The target is a gamma-butyrobetaine hydroxylase-like N-terminal domain-containing protein: MGDVWPTELRVSKDRHHLVVSFNDGASFDLSAEMLRVLSPSAEVQGHGPGQKITVPGKRNVGIMSMTPTGNYAVRIGFDDMHDTGIFTWTYLRELGEKGPELFAAYEAELKEKGLSRDVAGKPR

The starting binder is an antibody Fv: VH: QVQLQESGPGLVKPSQTLSLTCSFSGFSLDNVLVAVGWIRQPSGKGLEWLAHIASFDWKKYNPSLKSRLTISKDTSKNQVSLKITSVTAADTAVYFCAHVRLLMMAFDYWGQGTLVTVSS VL: DIQMTQSTSSLSASVGDRVTITCRASQSNKFSFNWYQQKPGKAVKLLIYYASSLQSGVPSRFSGSGSGTDYTLTISSLQQEDFATYFCQQGNNFPTTFGQGTKLEIK

Predicted starting complex, target first:
Amino acid sequence: MGDVWPTELRVSKDRHHLVVSFNDGASFDLSAEMLRVLSPSAEVQGHGPGQKITVPGKRNVGIMSMTPTGNYAVRIGFDDMHDTGIFTWTYLRELGEKGPELFAAYEAELKEKGLSRDVAGKPR
Amino acid sequence: QVQLQESGPGLVKPSQTLSLTCSFSGFSLDNVLVAVGWIRQPSGKGLEWLAHIASFDWKKYNPSLKSRLTISKDTSKNQVSLKITSVTAADTAVYFCAHVRLLMMAFDYWGQGTLVTVSS
Amino acid sequence: DIQMTQSTSSLSASVGDRVTITCRASQSNKFSFNWYQQKPGKAVKLLIYYASSLQSGVPSRFSGSGSGTDYTLTISSLQQEDFATYFCQQGNNFPTTFGQGTKLEIK
Repeated sequence: MGDVWPTELRVSKDRHHLVVSFNDGASFDLSAEMLRVLSPSAEVQGHGPGQKITVPGKRNVGIMSMTPTGNYAVRIGFDDMHDTGIFTWTYLRELGEKGPELFAAYEAELKEKGLSRDVAGKPR
Repeated sequence: QVQLQESGPGLVKPSQTLSLTCSFSGFSLDNVLVAVGWIRQPSGKGLEWLAHIASFDWKKYNPSLKSRLTISKDTSKNQVSLKITSVTAADTAVYFCAHVRLLMMAFDYWGQGTLVTVSS
Repeated sequence: DIQMTQSTSSLSASVGDRVTITCRASQSNKFSFNWYQQKPGKAVKLLIYYASSLQSGVPSRFSGSGSGTDYTLTISSLQQEDFATYFCQQGNNFPTTFGQGTKLEIK
């Protein structure tokens, strides 16, 4: 825990957004979808280069639970039963600062692989 | 502005259950890093943390008392409740509720306190 | 449980004095080391968190310092309204615990 730590962690009423605010005044609105598809869990990131999984079909995922882990992170549970991602304050900050770039790269990867943010057969 | 107010029975007989309510305003328990906590102070003595409750119903209890404590919240009413079962004279104290900043465990806003006396 | 010891239970001082109150924790660190002021009939007030960070609305004559096991609260020029009881508290180790208090009285 350096000189920057979060002061607020709020899940929106519809469960599709996490607002995280820091003691230096920065504040970010992170979508549940982005948190899910960029989860730091080994299920998503793997153990080495090229093992990362492009996760499709998460447009409507919601945040189901948040469990503080020590004083450095939060475990986020999603309504698709993914609950193995432990998000450090540093990683949440990175997602806040670089989120649009990271999500655009994810969307491009989906398109390249012929995948979609939507569950197959479900209207948008 | 953050405000908290305790309410309680004033007088409770030994072996009964003490019930306390904290009504608050100026914040909500949807912030994962915030809780409402209970602290008590017997006359002429120090402060003793009892319990706190946070978002997603996360709860912590003082281990020395946990078999007798129950904390709960009603988010629609901005209220937190504490029950202490099987009270004795040792439970006579002023009871405070407080806003808690969980990362530092700092009790940054307190109610005025409510006196509870356990007497026959 | 972590023992919080304020070696002085009562301290007499005059308006204008520099006052230092000490607290020793059997184990702790500055991350969750906090100071409080209590006056009769009033809500308890957080003064210092993170050992040395001043809570919003607290006068700048209050300061905190320390690390490891030894911490101090300092009032640089005592005012009439500062006569109160002061508590240290740690939250690094479960359960959170308070010192027994130091009562600051008019000399």

Binder residues carry H: for the heavy chain or L: for the light, numbered sequentially along each chain; target residues have no prefix. All structures here are computed models, and all binding outcomes are predictions drawn from them, not measurements.

The site centers on two target strands, Thr7 to Val11 and Met64 to Pro68. CDR-H1 lies along the first, where H:Asn31 and H:Val32 hydrogen-bond to the backbone and H:Asp30 forms a salt bridge with Arg10. The CDR-H2 aromatics H:Phe56 and H:Trp58 cover the second. CDR-H3 meets a hydrophobic group of Trp5, Pro6 and Trp89, with L:Tyr50 also resting against Trp5.

## Round 1: H:Asn31 and H:Phe56

In simulations of the complex, the H:Asn31→Gln/H:Phe56→Tyr variant is predicted to bind far less favorably than the starting design, which remains the running best. H:Asn31 originally hydrogen-bonds to the backbone of Thr7 and Leu9, while H:Phe56 lies against Val11, Met64, Ser65 and Met66. The variant cannot be placed reliably, so its contacts are unknown. A longer amide could miss those backbone bonds, and an added hydroxyl could be costly on a largely nonpolar patch.

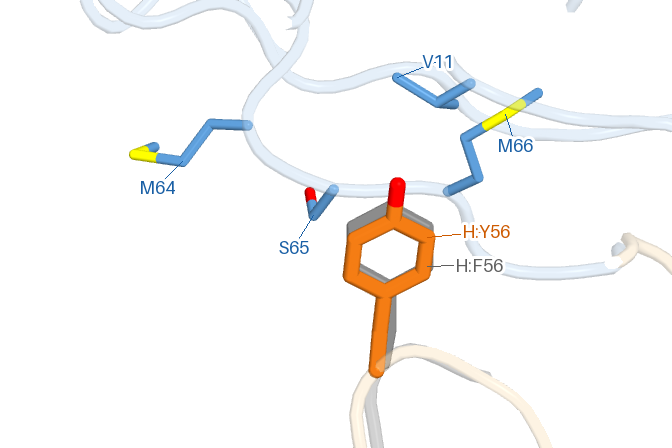
H:Phe56→Tyr laid onto the earlier pose, with the old side chain gray, the new one orange, and target Val11, Met64, Ser65 and Met66 blue. Here and below, any dashes link polar atoms that lie close in one sampled model; the discussion ignores those that don't recur across predictions.

## Round 2: H:Trp58

Introducing H:Trp58→Phe raises the binder's predicted affinity, and the change is carried forward. The tryptophan contacts Thr67, whereas phenylalanine lies against both Thr67 and Pro68. The smaller ring probably seats better at this end of the strand while still offering a flat aromatic face, a good partner for proline.

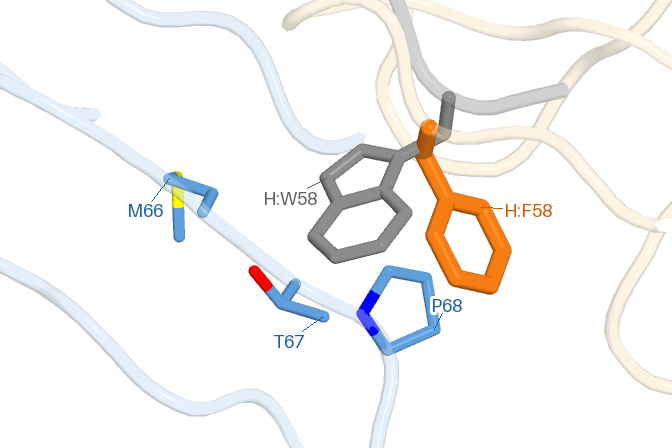
H:Trp58→Phe beside target Met66, Thr67 and Pro68.

## Round 3: H:Ser28 and H:Met104

From what the model says, H:Ser28→Pro/H:Met104→Leu likely enhances binding, and both changes join the running best. Position H:28 only grazes Arg10 before and after, leucine takes over methionine's contact with Trp5, and L:Phe31 loses Asn71. These contacts do not explain the gain. Proline may stiffen CDR-H1, and leucine has less flexibility to lose on binding, but neither is tested alone.

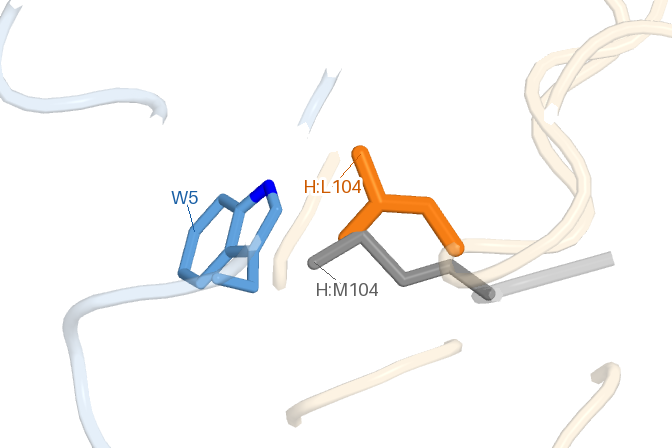
H:Met104→Leu beside target Trp5.

## Round 4: H:Leu33 and H:Phe58

The simulated H:Leu33→Ile/H:Phe58→Ile variant is expected to bind far less favorably than the running best. H:Ile33 keeps leucine's contacts from Pro6 through Leu9 but no longer reaches Trp89. H:Ile58 only brushes Met66, Thr67 and Pro68, giving up the ring's close packing. Isoleucine is hydrophobic too, but branches nearer the backbone, so the cost plausibly comes from shape and reach at one or both positions.

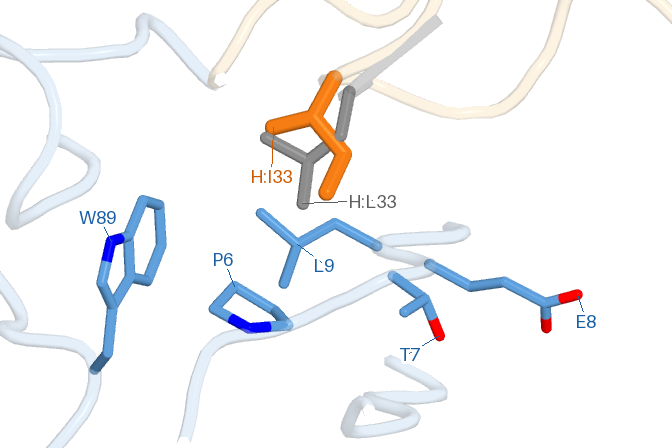
H:Leu33→Ile with target Pro6 through Leu9 and Trp89.

## Round 5: H:Val32 and H:Leu104

Introducing H:Val32→Ile/H:Leu104→Val sharply lowers computed affinity. H:Ile32 preserves the backbone hydrogen bond with Leu9 and the packing against Leu9 and Met66, but trades Pro68 for Val74. The shorter H:Val104 loses Trp5, and H:Phe58 comes off Thr67. Extra bulk between the strands may disturb neighboring contacts, while valine may leave Trp5 less covered.

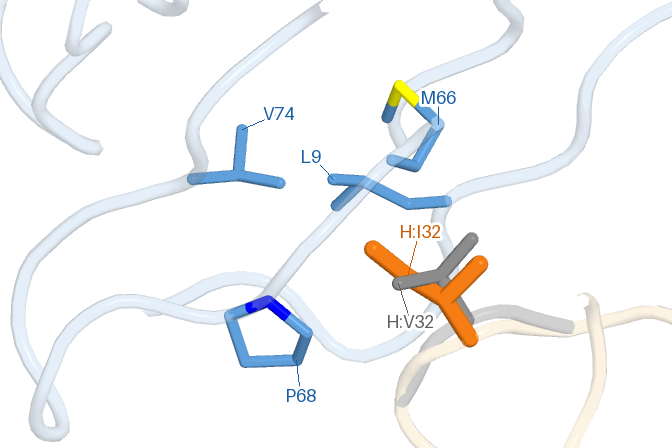
H:Val32→Ile among target Leu9, Met66, Pro68 and Val74.

## Round 6: H:Val32 and L:Tyr50

According to the model, H:Val32→Met/L:Tyr50→Ser likely diminishes binding greatly. Methionine retains valine's backbone bond and packing partners, although H:Phe58 again loses Thr67. The clearer difference is in CDR-L2, where L:Tyr50 hydrogen-bonds to Asp3 and lies against Trp5. Serine does neither, presumably because it has no ring to cover the indole or carry its hydroxyl far enough. Either change could contribute.

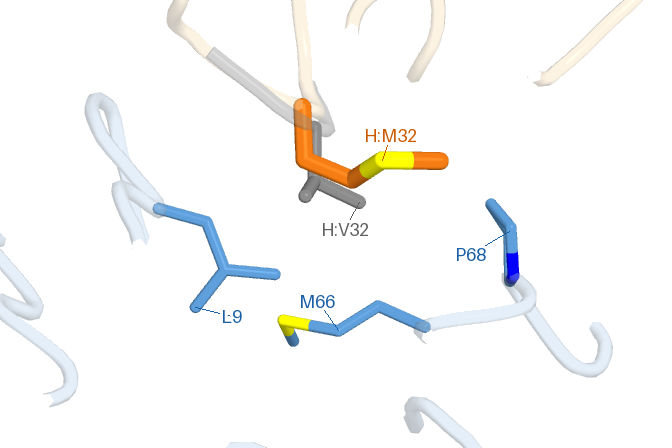
H:Val32→Met among target Leu9, Met66 and Pro68.

## Round 7: H:Val32 and L:Tyr50

In the modeled complex, H:Val32→Tyr/L:Tyr50→Gly binds much less favorably than the running best. H:Tyr32 keeps the backbone bond but contacts Val11 in place of Pro68, and H:Leu103 loses Asn71. Glycine gives up both Asp3 and Trp5. Removal of L:Tyr50 is shared with the previous round and is a plausible cause, though both rounds also enlarge H:Val32.

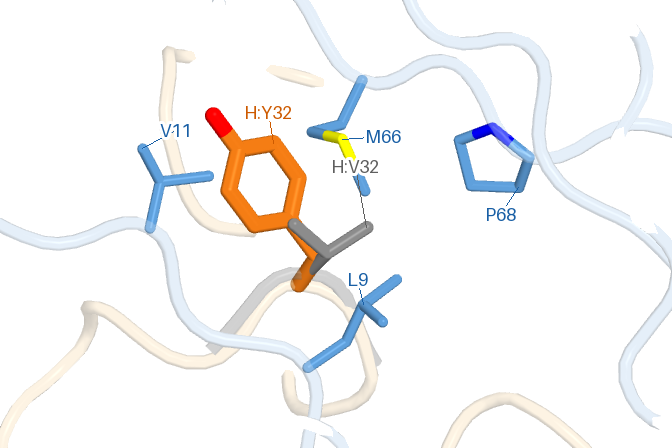
H:Val32→Tyr among target Leu9, Val11, Met66 and Pro68.

## Round 8: L:Asn92

Introducing L:Asn92→Leu keeps predicted affinity about level, so the running best is unchanged. This CDR-L3 asparagine has no lasting contact with the target, and leucine only skims Asn71. Such a glancing touch probably buries too little nonpolar surface to matter.

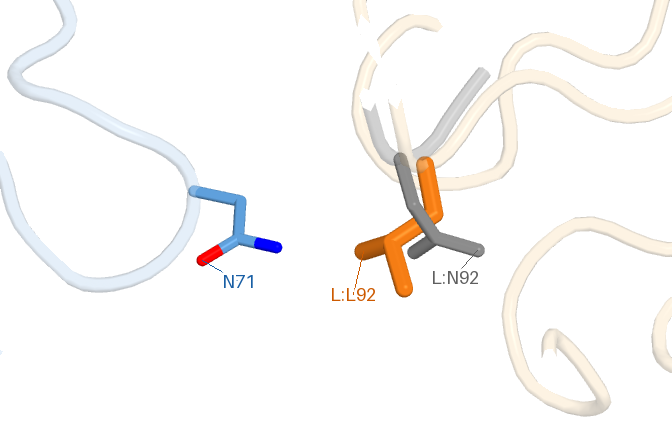
L:Asn92→Leu near target Asn71.

## Round 9: H:Phe58 and H:Leu104

The model indicates that H:Phe58→Trp/H:Leu104→Phe likely diminishes binding. The larger residues keep the same partners, Thr67 and Pro68 for H:58 and Trp5 for H:104. Nearby, H:Leu103 loses Pro6 while L:Phe31 regains Asn71. The result agrees with round 2's preference for phenylalanine, so H:Phe104 need not be at fault. Tryptophan reaches Pro68 here, suggesting that fit matters beyond merely making that contact.

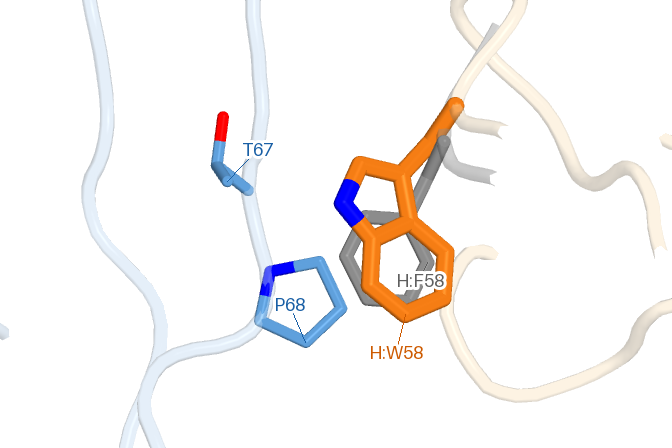
H:Phe58→Trp beside target Thr67 and Pro68.

## Round 10: H:Phe56 and L:Phe31

In simulations, H:Phe56→Leu/L:Phe31→Lys is predicted to bind far less favorably than the running best. H:Leu56 holds Ser65 and Met66 but loses Val11 and Met64. L:Phe31 lies against Met1 and Trp5, whereas the charged lysine finds no stable partner. L:Tyr50 also loses Trp5, and H:Leu103 loses Asn71. Hydrophobic packing thins in two separate regions, and either could account for the drop.

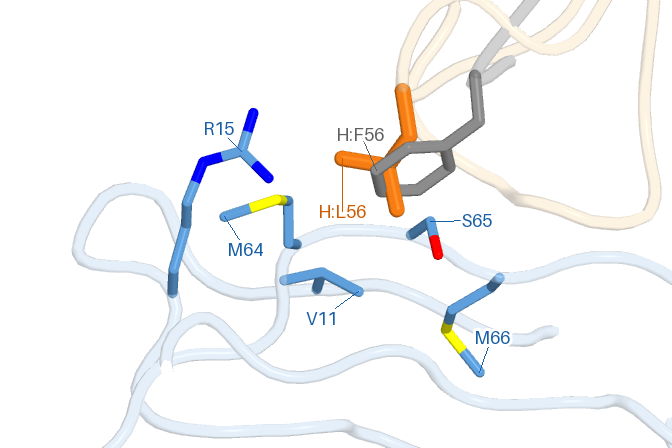
H:Phe56→Leu with target Val11, Arg15 and Met64 through Met66.

## Round 11: L:Ser32

Introducing L:Ser32→Gly leaves expected affinity essentially unchanged, and serine stays. Neither residue makes a persistent target contact from this CDR-L1 position. Although it adjoins L:Phe31, the small polar side chain appears to add little to the interface.

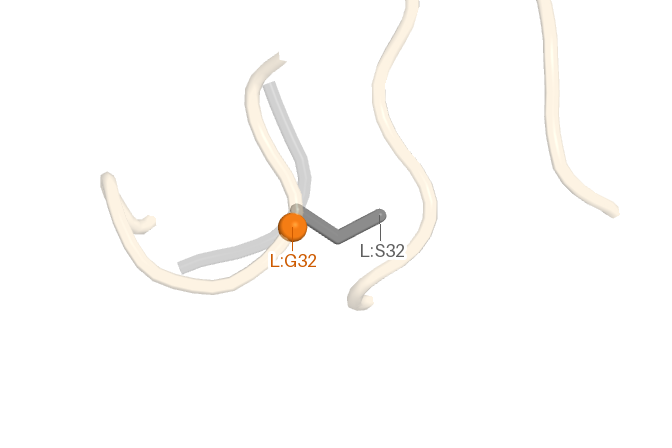
L:Ser32→Gly, with no target residue close enough to draw.

## Round 12: H:Arg101

From what the model says, H:Arg101→Lys likely has no appreciable effect on binding, and it is not adopted. Neither side chain steadily engages the target from this part of CDR-H3. The swap also preserves the positive charge, so any longer-range electrostatic role is probably retained.

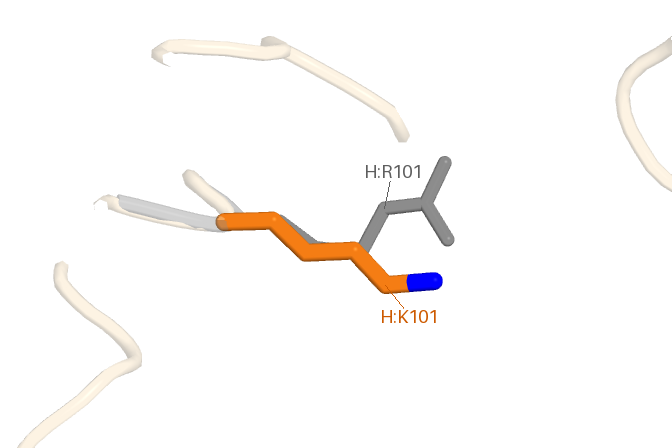
H:Arg101→Lys, with no target residue in drawing range.

## Round 13: H:Phe56

Simulated with the target, the H:Phe56→Leu variant is expected to bind far less favorably than the running best. Leucine again keeps Ser65 and Met66 while losing Val11 and Met64. Elsewhere, H:Phe58 loses Thr67 and L:Phe31 gains Asn71. This isolates one change from round 10 and shows that it suffices for a large predicted loss. The broad phenyl ring apparently bridges the two strands in a way leucine cannot.

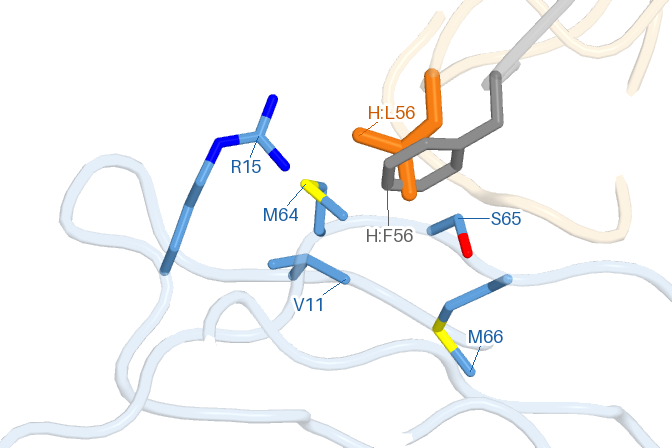
H:Phe56→Leu beside target Val11, Arg15, Met64, Ser65 and Met66.

## Round 14: L:Asn92 and L:Pro95

Introducing L:Asn92→Leu/L:Pro95→Arg raises predicted affinity, and the pair enters the running best. Neither position holds a stable target contact before or after. Instead, L:Phe94, which lies between them, now settles against Pro68 and Gly70, while H:Leu33 loses Glu8. Replacing proline may let CDR-L3 bring that ring to the target. Since L:Asn92→Leu alone is neutral in round 8, the gain points to L:Pro95→Arg, by itself or together with the leucine.

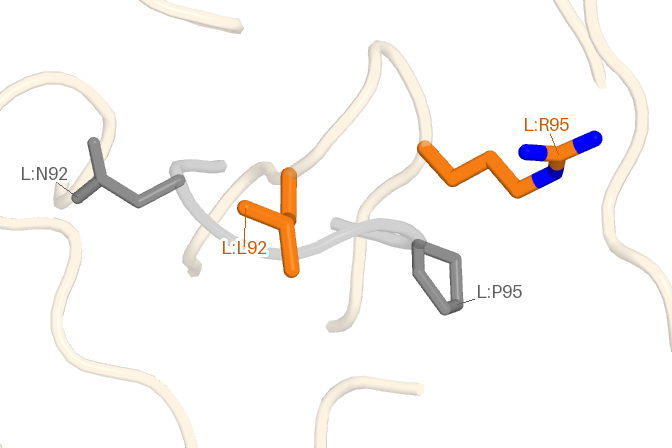
L:Asn92→Leu/L:Pro95→Arg, with no target residue near enough to show.

## Round 15: H:Asn31 and H:Phe58

By the model's account, H:Asn31→Tyr/H:Phe58→Gln likely weakens binding severely. Tyrosine stays against Glu8 and Arg10 and hydrogen-bonds to Glu8, but forfeits asparagine's bonds to the Thr7 and Leu9 backbone. H:Leu33 also loses Thr7. The polar H:Gln58 leaves Pro68 and only grazes Met66 and Thr67. The new hydrogen bond seems a poor exchange for backbone recognition and aromatic packing.

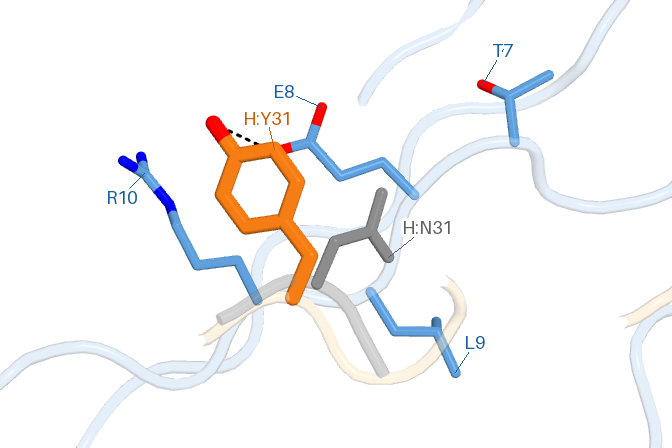
H:Asn31→Tyr along target Thr7 through Arg10.

## Round 16: H:Asn31 and H:Phe58

In complex with the target, the H:Asn31→Glu/H:Phe58→Arg variant is predicted to bind less favorably than the running best. Glutamate keeps a hydrogen bond to the backbone of Leu9 but not Thr7, consistent with a carboxylate lacking the amide's donor. Arginine retains Pro68 and bonds to the Met66 backbone. H:Leu33 trades Thr7 for Glu8, H:Leu103 loses Asn71, and H:Leu104 loses Trp5. The backbone bonds may explain why the loss is milder than in round 15.

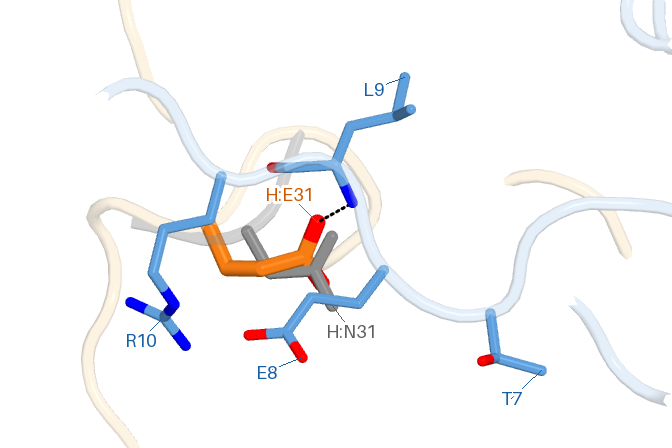
H:Asn31→Glu along target Thr7 through Arg10.

## Round 17: H:Asn31 and L:Tyr50

Introducing H:Asn31→Gln/L:Tyr50→Phe greatly lowers predicted affinity. The pose shifts, with glutamine bonding to the Val11 backbone and touching Lys13. H:Leu33 replaces H:Val32 as the backbone partner of Leu9, and the salt bridge between H:Asp30 and Arg10 breaks. L:Phe50 keeps Trp5 and meets Asn23, but has no hydroxyl for Asp3. The longer amide may push CDR-H1 out of register, which would fit round 1, although glutamine is never tested alone.

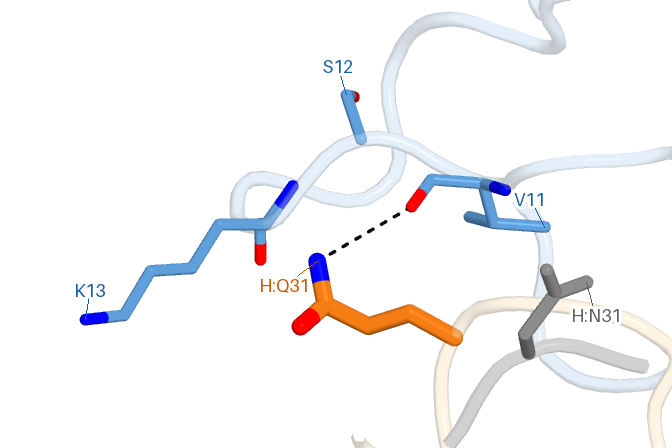
H:Asn31→Gln near target Val11, Ser12 and Lys13, with the old binder laid onto the new pose.

## The final design

The best design overall comes from round 14: VH: QVQLQESGPGLVKPSQTLSLTCSFSGFPLDNVLVAVGWIRQPSGKGLEWLAHIASFDFKKYNPSLKSRLTISKDTSKNQVSLKITSVTAADTAVYFCAHVRLLLMAFDYWGQGTLVTVSS VL: DIQMTQSTSSLSASVGDRVTITCRASQSNKFSFNWYQQKPGKAVKLLIYYASSLQSGVPSRFSGSGSGTDYTLTISSLQQEDFATYFCQQGLNFRTTFGQGTKLEIK

It carries H:Ser28→Pro/H:Trp58→Phe/H:Met104→Leu/L:Asn92→Leu/L:Pro95→Arg. Its interface is modeled with confidence, and it is predicted to bind far better than the start.

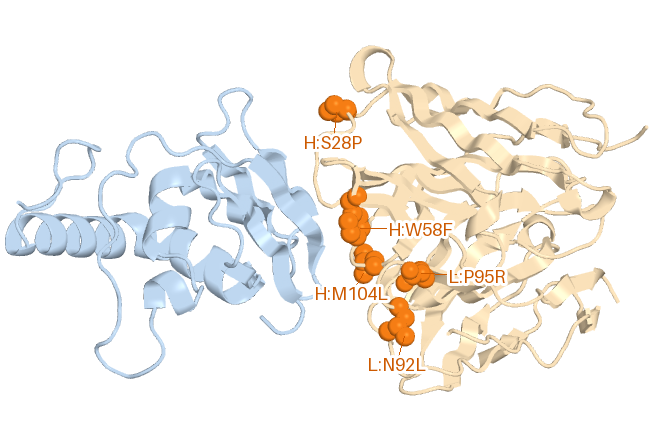
The final complex, with the target pale blue, the binder pale orange and the side chains that differ from the start as orange spheres.

## What the target wants

The predictions favor a CDR-H1 held in register along the Thr7 to Val11 strand. That means an acid at H:30 for Arg10, asparagine's short amide at H:31 for the backbone, compact valine at H:32 and leucine at H:33. Longer side chains at H:31 or H:32, and isoleucine at H:33, appear only in variants predicted to bind worse, though always with a second change.

The firmest evidence concerns CDR-H2, where single changes favor phenylalanine over leucine at H:56, spanning Val11 and Met64 to Met66, and over tryptophan at H:58, against Thr67 and Pro68. Paired changes give no support to aliphatic or polar replacements at H:58.

Around Trp5 and Pro6, the favored design offers hydrophobic cover from H:Leu103, H:Leu104, L:Phe31 and L:Tyr50, whose hydroxyl also reaches Asp3. It also has a CDR-L3 that lets L:Phe94 meet Pro68 and Gly70, so residues outside the contact surface deserve attention. The predictions chiefly argue against disturbing the CDR-H1 backbone bonds, removing the CDR-H2 rings, or placing short or charged side chains around Trp5.